# Nanobody variants against a bacterial 2-iminobutanoate/2-iminopropanoate deaminase

Target, bacterial 2-iminobutanoate/2-iminopropanoate deaminase: MSEKQVIGEPLVIDGRRLSLSRAVRAGDFVYLTGQVPMQDGAVMTKGAIEDQTRVVLDDITATLAVAGCTRDDVVKAMVWLTDRSDFPGFDLVYGEYFPNDPPARSAVVTDLLVDVRVEVEVVAYKPLARA

Starting nanobody and first template, numbered sequentially: QLQLVESGGGLVQPGGSLRLSCEASGFTLDNAPAYWYRQAPGKQRELVAFILGPSFIIYADSVKGRFTISRDNAKNTVYLQMNSLRPEDTAIYYCVTAAMIRGKLQAYWGKGTPVTVSS

Co-folded model of the target and the binder:
Amino acid sequence: MSEKQVIGEPLVIDGRRLSLSRAVRAGDFVYLTGQVPMQDGAVMTKGAIEDQTRVVLDDITATLAVAGCTRDDVVKAMVWLTDRSDFPGFDLVYGEYFPNDPPARSAVVTDLLVDVRVEVEVVAYKPLARA
Amino acid sequence: QLQLVESGGGLVQPGGSLRLSCEASGFTLDNAPAYWYRQAPGKQRELVAFILGPSFIIYADSVKGRFTISRDNAKNTVYLQMNSLRPEDTAIYYCVTAAMIRGKLQAYWGKGTPVTVSS
Repeated sequence: MSEKQVIGEPLVIDGRRLSLSRAVRAGDFVYLTGQVPMQDGAVMTKGAIEDQTRVVLDDITATLAVAGCTRDDVVKAMVWLTDRSDFPGFDLVYGEYFPNDPPARSAVVTDLLVDVRVEVEVVAYKPLARA
Repeated sequence: QLQLVESGGGLVQPGGSLRLSCEASGFTLDNAPAYWYRQAPGKQRELVAFILGPSFIIYADSVKGRFTISRDNAKNTVYLQMNSLRPEDTAIYYCVTAAMIRGKLQAYWGKGTPVTVSS
């Protein structure tokens, strides 16, 4: 039995299947793909950082639920911002989503592959029931 | 009771200065991030300034070089020194912090202090 389990439907953008999974379970850990702001099936290129962060974290929450996890199961978050000035607005919203024993976190400023202000990736820890 | 109380707002002419204060009661600000947001009539709230520690301060581009955020831990107070004020700085200014209370991180907003810049 494979210990690596792909979670969720394949990611398809513009009719092409990308070489990534939405989430992957390996043992007690679940690794999610990096999430960018999406609205109505398209990249959300507008909006304040607070709005984009909320969209990203809502989508992450939905993917966690497909994997049988909640936000309280998240142990690591990786954050990519395109502008240092966006960190305070990002952080204020992020705190609303991770109020209880927040995950370990890295946050950096970098260019992103799409025209958005933020991308977030999380790792969850959720032990499976064992015999 | 946890509170943030802003003061120091008012009416000022263009080119003038004001110093806003935000005093916390019921918790300490010395380890918490502090924010100043503002909201002009009919506009969305926007970040003005942020401080986490003496080396981690961020300003909105529109206020860089004119506004200075600072903290006095002995007074449990965060300040916003606003210099070279312009009519577009007219807004209600809100002090914000995120604090860990009973194991839960929550944002707290002051009631706001109005600033009007006009001749």

All structures and changes in binding were computed, not measured.

## CDR2 and the CDR3 loop

In round 1, Phe50Arg in CDR2 was predicted to underperform the template by a wide margin. Phe50 had rested against the target's helical residues Phe87 and Pro88, and the variant could not be placed reliably. A flexible, charged side chain probably suited this nonpolar patch poorly.

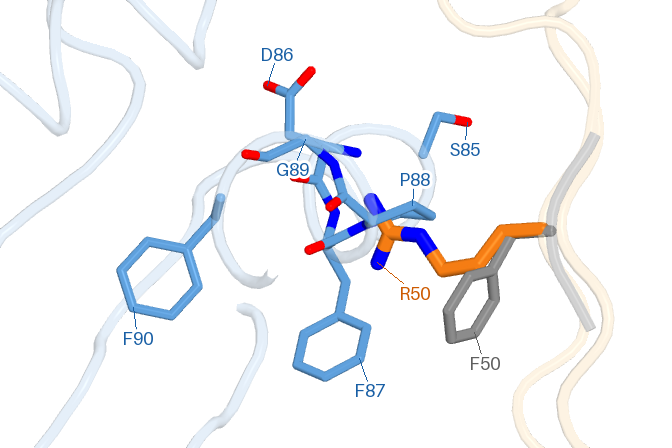
Phe50Arg overlaid on the template's pose near target Phe87 and Pro88, with the old side chain gray, the new one orange and target residues blue. The close-ups each come from a single predicted structure, whose polar contacts are dashed; the text counts only contacts that most of the models share.

In round 2, after Phe56Tyr/Ile58His/Met100Tyr, predicted binding deteriorated sharply. In CDR2, Phe56 had contacted target Phe87, while Ile58 had spanned target Arg84, Ser85, Phe87 and Pro88. Met100 in CDR3 had only grazed target Pro99 and Pro102. No dependable pose emerged. Added polarity around Phe87 may have been costly, but the mutations were not tested separately.

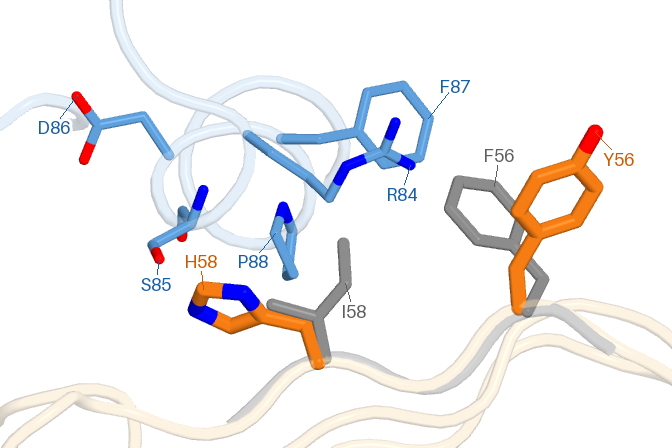
Ile58His and Phe56Tyr overlaid on the template's pose near target Arg84, Ser85, Phe87 and Pro88.

In round 3, Gly103Ala in CDR3 made the modelled interaction neither stronger nor weaker. Glycine had brushed target Pro99, Asn100 and Asp101, whereas alanine brushed only Asn100, and binder Ile58 lost its contact with target Arg84. These small losses apparently mattered little, and the template was kept.

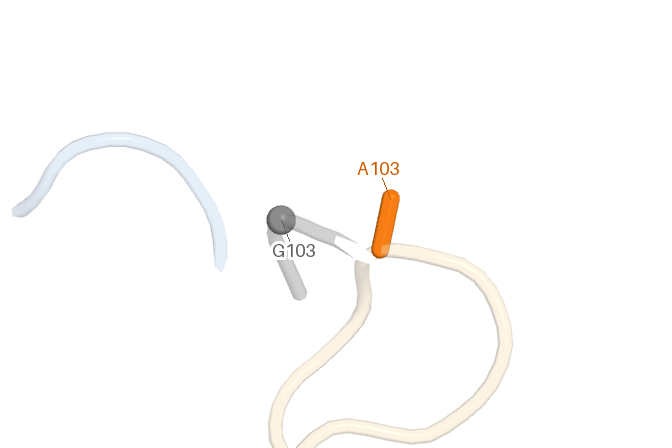
Gly103Ala, with no target residue close enough to be drawn.

The Ile58Asn/Gly103Gln/Leu105Val variant of round 4, modelled with the target, seemed a much weaker binder and had no reliable pose. Besides changing the peripheral Gly103, it put a polar amide at the nonpolar Ile58 contact. It also shortened Leu105 in CDR3, which had lain against target Pro99 and shared a backbone hydrogen bond with it. Packing at either site could have suffered.

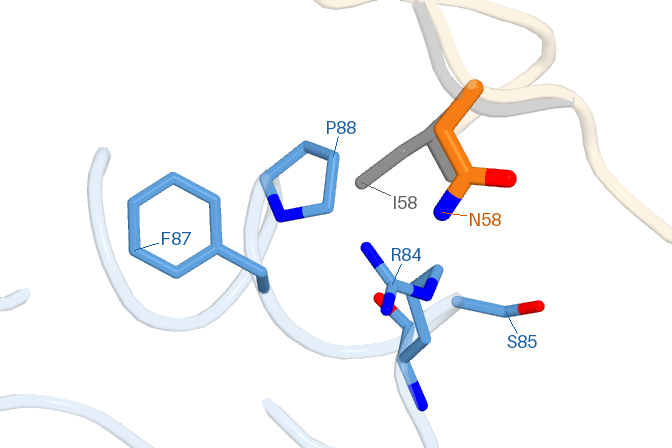
Ile58Asn overlaid on the template's pose near target Arg84, Ser85, Phe87 and Pro88.

## The surface from target Phe87 to Pro99

With Ala107His in round 5, the nanobody was expected to bind more strongly. This CDR3 alanine had scarcely reached target Leu92, whereas histidine lay against both Leu92 and Gly95. Glycine leaves a helix surface exposed, and the flat ring plausibly covered it. Binder Tyr37 also gained packing against target Glu50, while binder Val96 lost its packing against Leu92. The variant became the template.

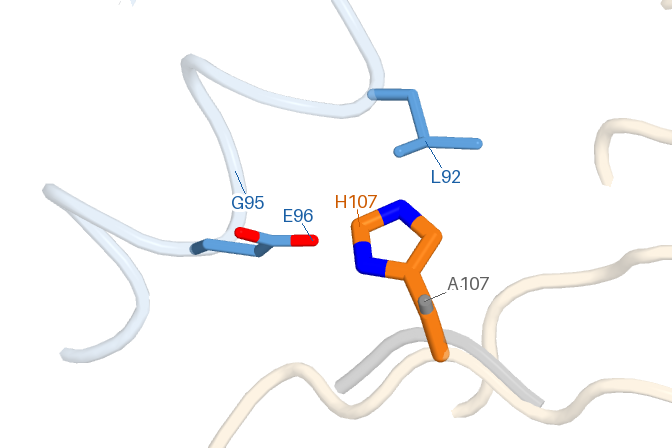
Ala107His beside target Leu92, Gly95 and Glu96.

In round 6, Tyr35Leu/His107Val fell far short of the new template in predicted binding. Tyr35 in CDR1 had bridged target Pro88 and Leu92, and His107 had covered Leu92 and Gly95. Branched aliphatic side chains may have been poor substitutes for the two rings, although no trustworthy complex was obtained and neither mutation could be blamed alone.

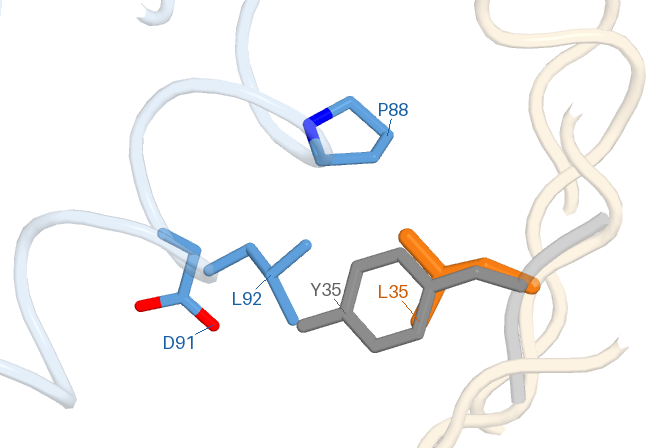
Tyr35Leu beside target Pro88, Asp91 and Leu92.

In round 7, after Pro54Glu/Lys104Arg, computed binding improved. Position 54 in CDR2 had no lasting contact with the target before or after, and Arg104 in CDR3 leaned on target Pro99 as lysine had. The contacts therefore did not explain the gain. Both mutations were carried forward.

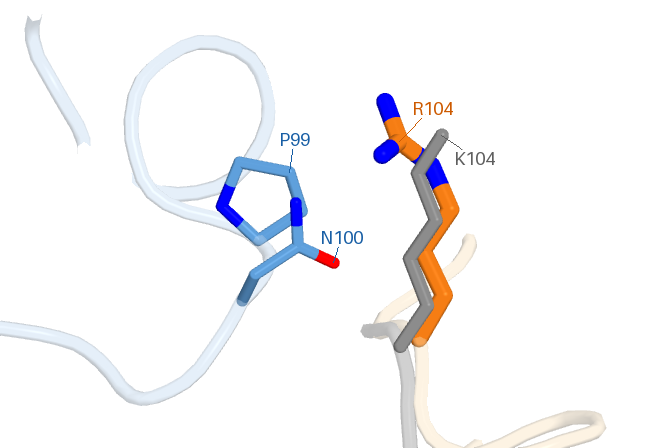
Lys104Arg beside target Pro99 and Asn100.

Relative to that template, Tyr35Ile in round 8 made the predicted interaction much weaker, and the binder's placement became uncertain. Isoleucine is hydrophobic but shorter than tyrosine and has no hydroxyl, which suggested that nonpolar character alone was not enough beside target Pro88 and Leu92.

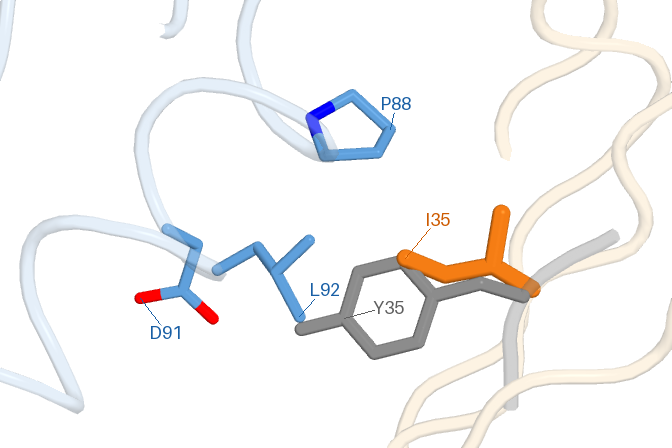
Tyr35Ile beside target Pro88, Asp91 and Leu92.

The Phe50Tyr variant of round 9 seemed no different as a binder when modelled. Tyrosine preserved the packing against target Phe87 and Pro88. Taken with the arginine result, this suggested that the aromatic ring mattered and a hydroxyl was merely tolerated. The template retained Phe50.

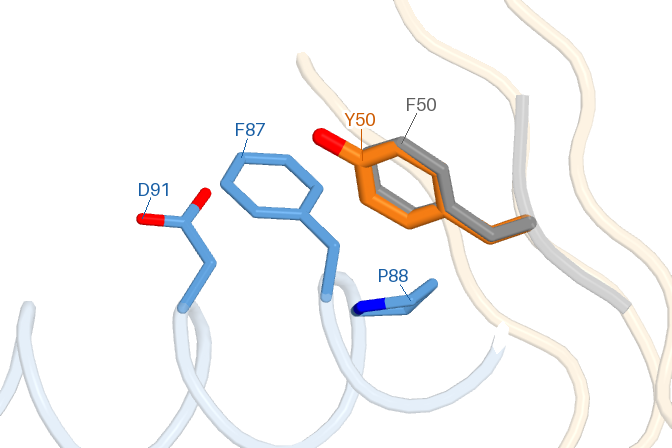
Phe50Tyr beside target Phe87, Pro88 and Asp91.

With His107Pro in round 10, the nanobody was expected to bind far less strongly, and no convincing pose was found. Proline probably could not reproduce histidine's reach across target Leu92 and Gly95. Its constrained backbone, which lacks an amide hydrogen, may also have distorted CDR3.

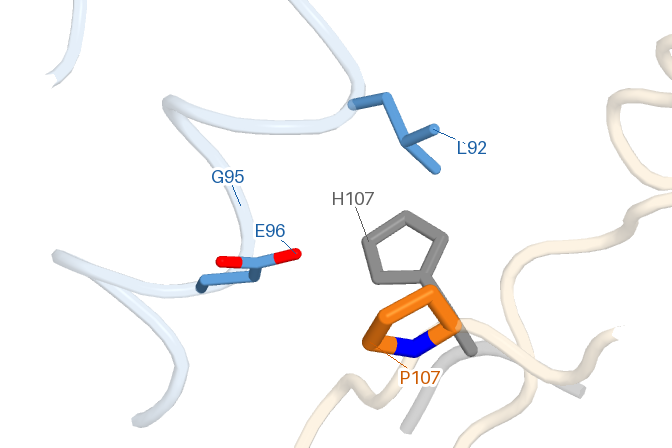
His107Pro beside target Leu92, Gly95 and Glu96.

In round 11, His107Trp greatly underperformed the template in the predictions and left the binding geometry unresolved. Tryptophan kept an aromatic side chain at the position that had faced target Leu92 and Gly95, but its double ring was perhaps too large for the space.

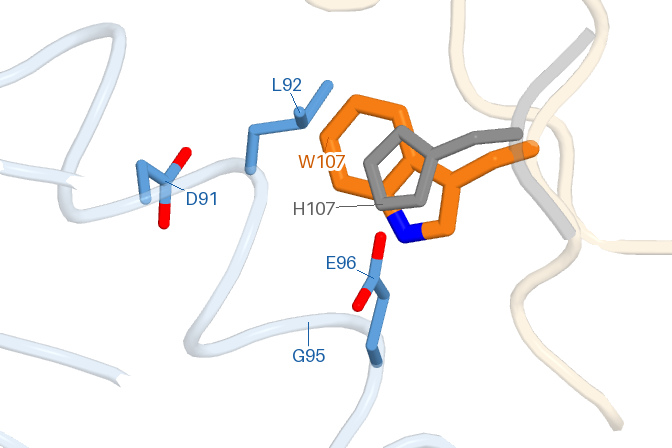
His107Trp beside target Asp91, Leu92, Gly95 and Glu96.

In round 12, after Tyr35His, modelled binding deteriorated severely. Histidine still touched target Pro88 and formed a hydrogen bond to its backbone, but it no longer packed against target Leu92. The new bond apparently could not make up for the coverage given by the larger, less polar ring.

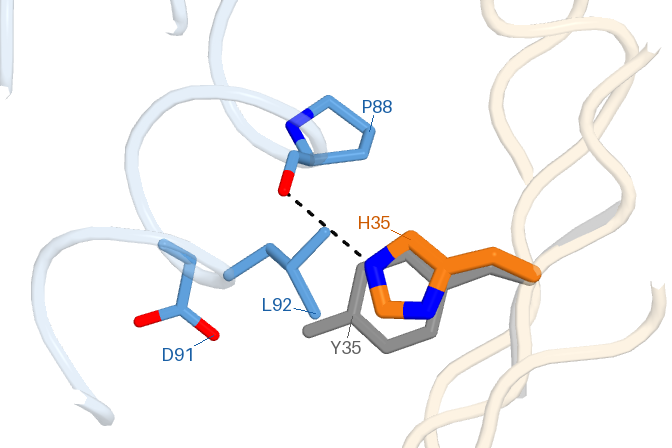
Tyr35His beside target Pro88, Asp91 and Leu92.

In round 13, Ala32Leu/Ile57Arg/His107Pro made the computed interaction far weaker than the template's, with no reliable pose. Ala32 in CDR1 had made no stable contact, and Ile57 in CDR2 had only skimmed target Arg84. His107Pro had caused a large drop alone and could account for this one, so little could be inferred about the other two.

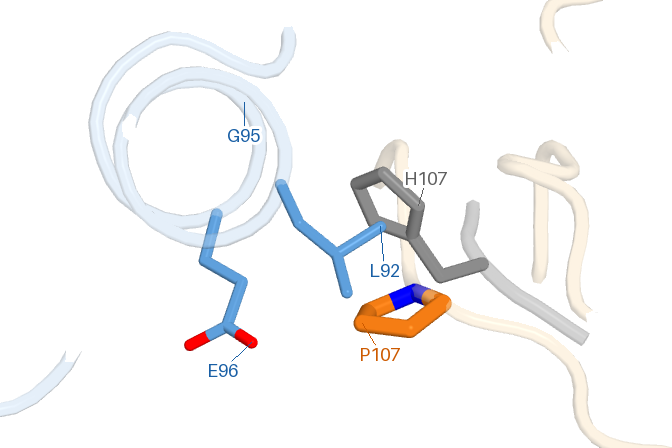
His107Pro from the triple mutant, beside target Leu92, Gly95 and Glu96.

## The target's Pro99 loop and Arg84–Pro88 patch

The Ala34Val/Ala99Val/Met100Arg variant of round 14 seemed a stronger binder in the modelled complex. Met100 had held no steady contact in the template, whereas Arg100 formed a hydrogen bond to the backbone of target Pro99. Arginine's long side chain is well suited to reaching an exposed carbonyl. Binder positions 34 in CDR1 and 99 in CDR3 made no persistent contact before or after, though the valines might have supported the loops. The new bond was thus a plausible but unisolated cause. All three mutations entered the template.

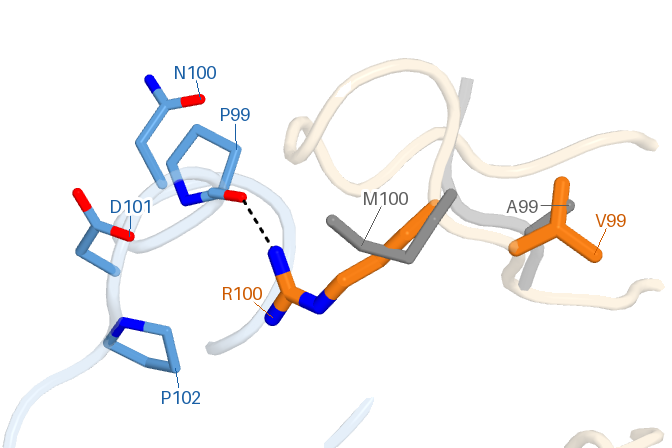
Met100Arg and Ala99Val with target Pro99, Asn100, Asp101 and Pro102.

With Ile58Trp/Gly103Thr in round 15, the nanobody was predicted to bind much less strongly and could not be positioned with confidence. Tryptophan may have crowded the patch that Ile58 had fitted, between target Arg84 and Pro88. Gly103 had only grazed target Pro99 and Asn100, but an effect of threonine on the shape of CDR3 could not be excluded.

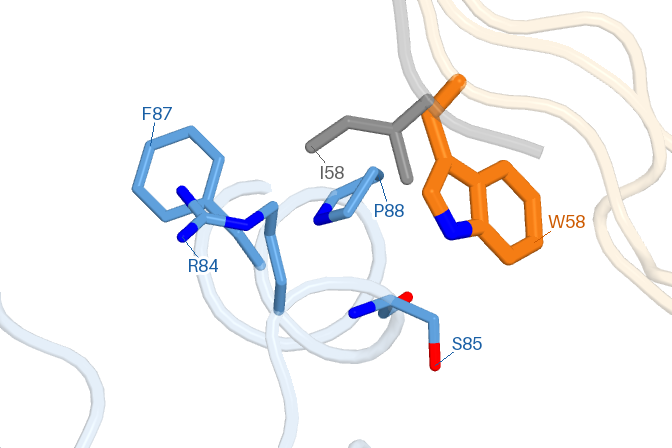
Ile58Trp beside target Arg84, Ser85, Phe87 and Pro88.

In round 16, Ile57Asn/Ile58Val/Leu105Thr trailed the template by far in predicted binding. Asn57 lost a faint contact with target Arg84, and Val58 kept target Ser85 and Pro88 but no longer reached Arg84 or Phe87. Thr105 retained the backbone hydrogen bond to target Pro99 but lost leucine's packing against Gly95 and Pro99. Binder Arg104 gained a hydrogen bond to target Asn100, while binder Arg100 lost its bond to Pro99. Reduced nonpolar contact in both loops was a likely explanation.

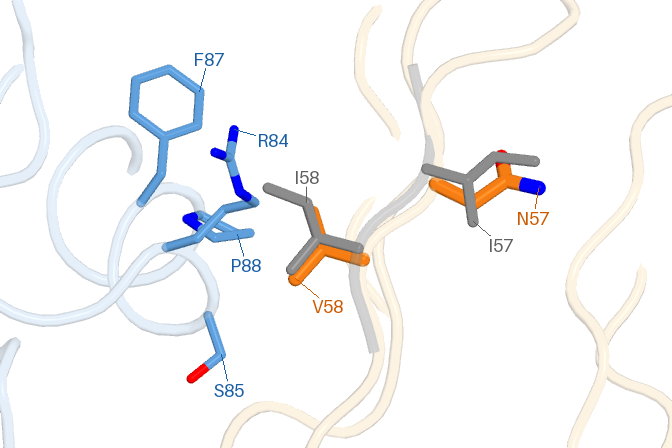
Ile58Val and Ile57Asn with target Arg84, Ser85, Phe87 and Pro88.

In round 17, after Ile58Thr, predicted binding deteriorated greatly. Like valine, threonine reached only Ser85 and Pro88 of the target. Binder Phe50 also lost its packing against target Phe87, and binder Tyr35 lost a hydrogen bond to target Asp91. This single mutation isolated position 58 and suggested that isoleucine both filled its own site and helped seat neighbouring side chains.

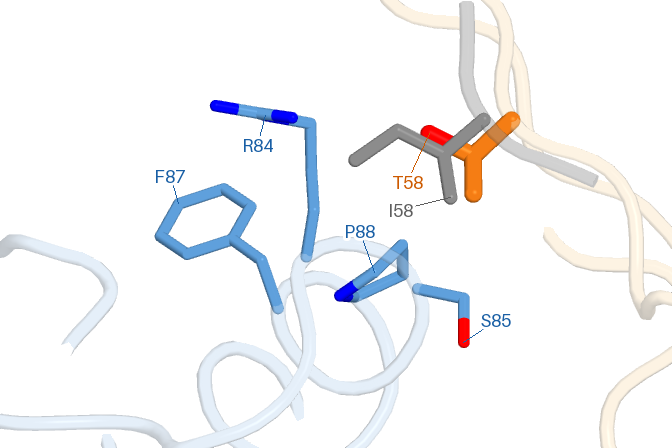
Ile58Thr beside target Arg84, Ser85, Phe87 and Pro88.

## The whole interface

The best design was the round 14 template, which carried Ala34Val/Pro54Glu/Ala99Val/Met100Arg/Lys104Arg/Ala107His. It was predicted to bind far better than the starting nanobody, and its interface was modelled with confidence.

Final sequence: QLQLVESGGGLVQPGGSLRLSCEASGFTLDNAPVYWYRQAPGKQRELVAFILGESFIIYADSVKGRFTISRDNAKNTVYLQMNSLRPEDTAIYYCVTAVRIRGRLQHYWGKGTPVTVSS

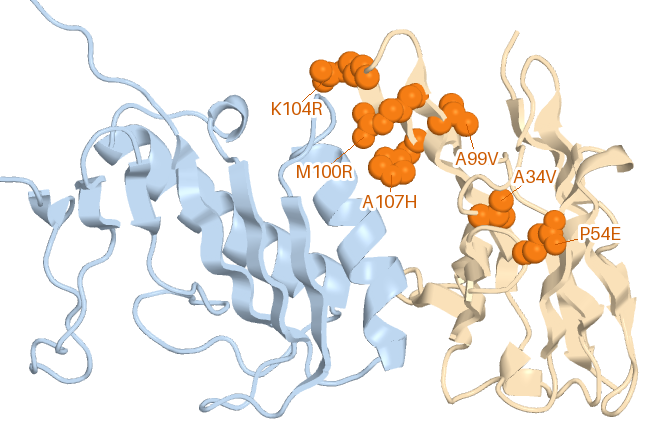
The final complex, with the target pale blue, the binder pale orange and side chains that differ from the start as orange spheres.

The predictions favored closely fitted, largely nonpolar coverage of target Phe87, Pro88 and Leu92. On the binder, this meant isoleucine at 58, phenylalanine or tyrosine at 50, and tyrosine at 35, which also hydrogen-bonded to target Asp91. Binder Tyr37, Leu47, Phe56 and Val96 added packing, and the framework residues Tyr37 and Gln44 hydrogen-bonded to target Glu50 and Asp51, respectively.

In CDR3, the predictions favored a compact histidine ring at 107 over target Leu92 and Gly95. They also favored binder Leu105, Arg100 and Arg104 around target Pro99, although these positions were varied only in combinations. The changes to avoid were arginine at 50, smaller side chains at 35, proline or tryptophan at 107, and threonine at 58. Every other replacement tried at 58, whether shorter, bulkier or more polar, also appeared in a variant with much weaker predicted binding.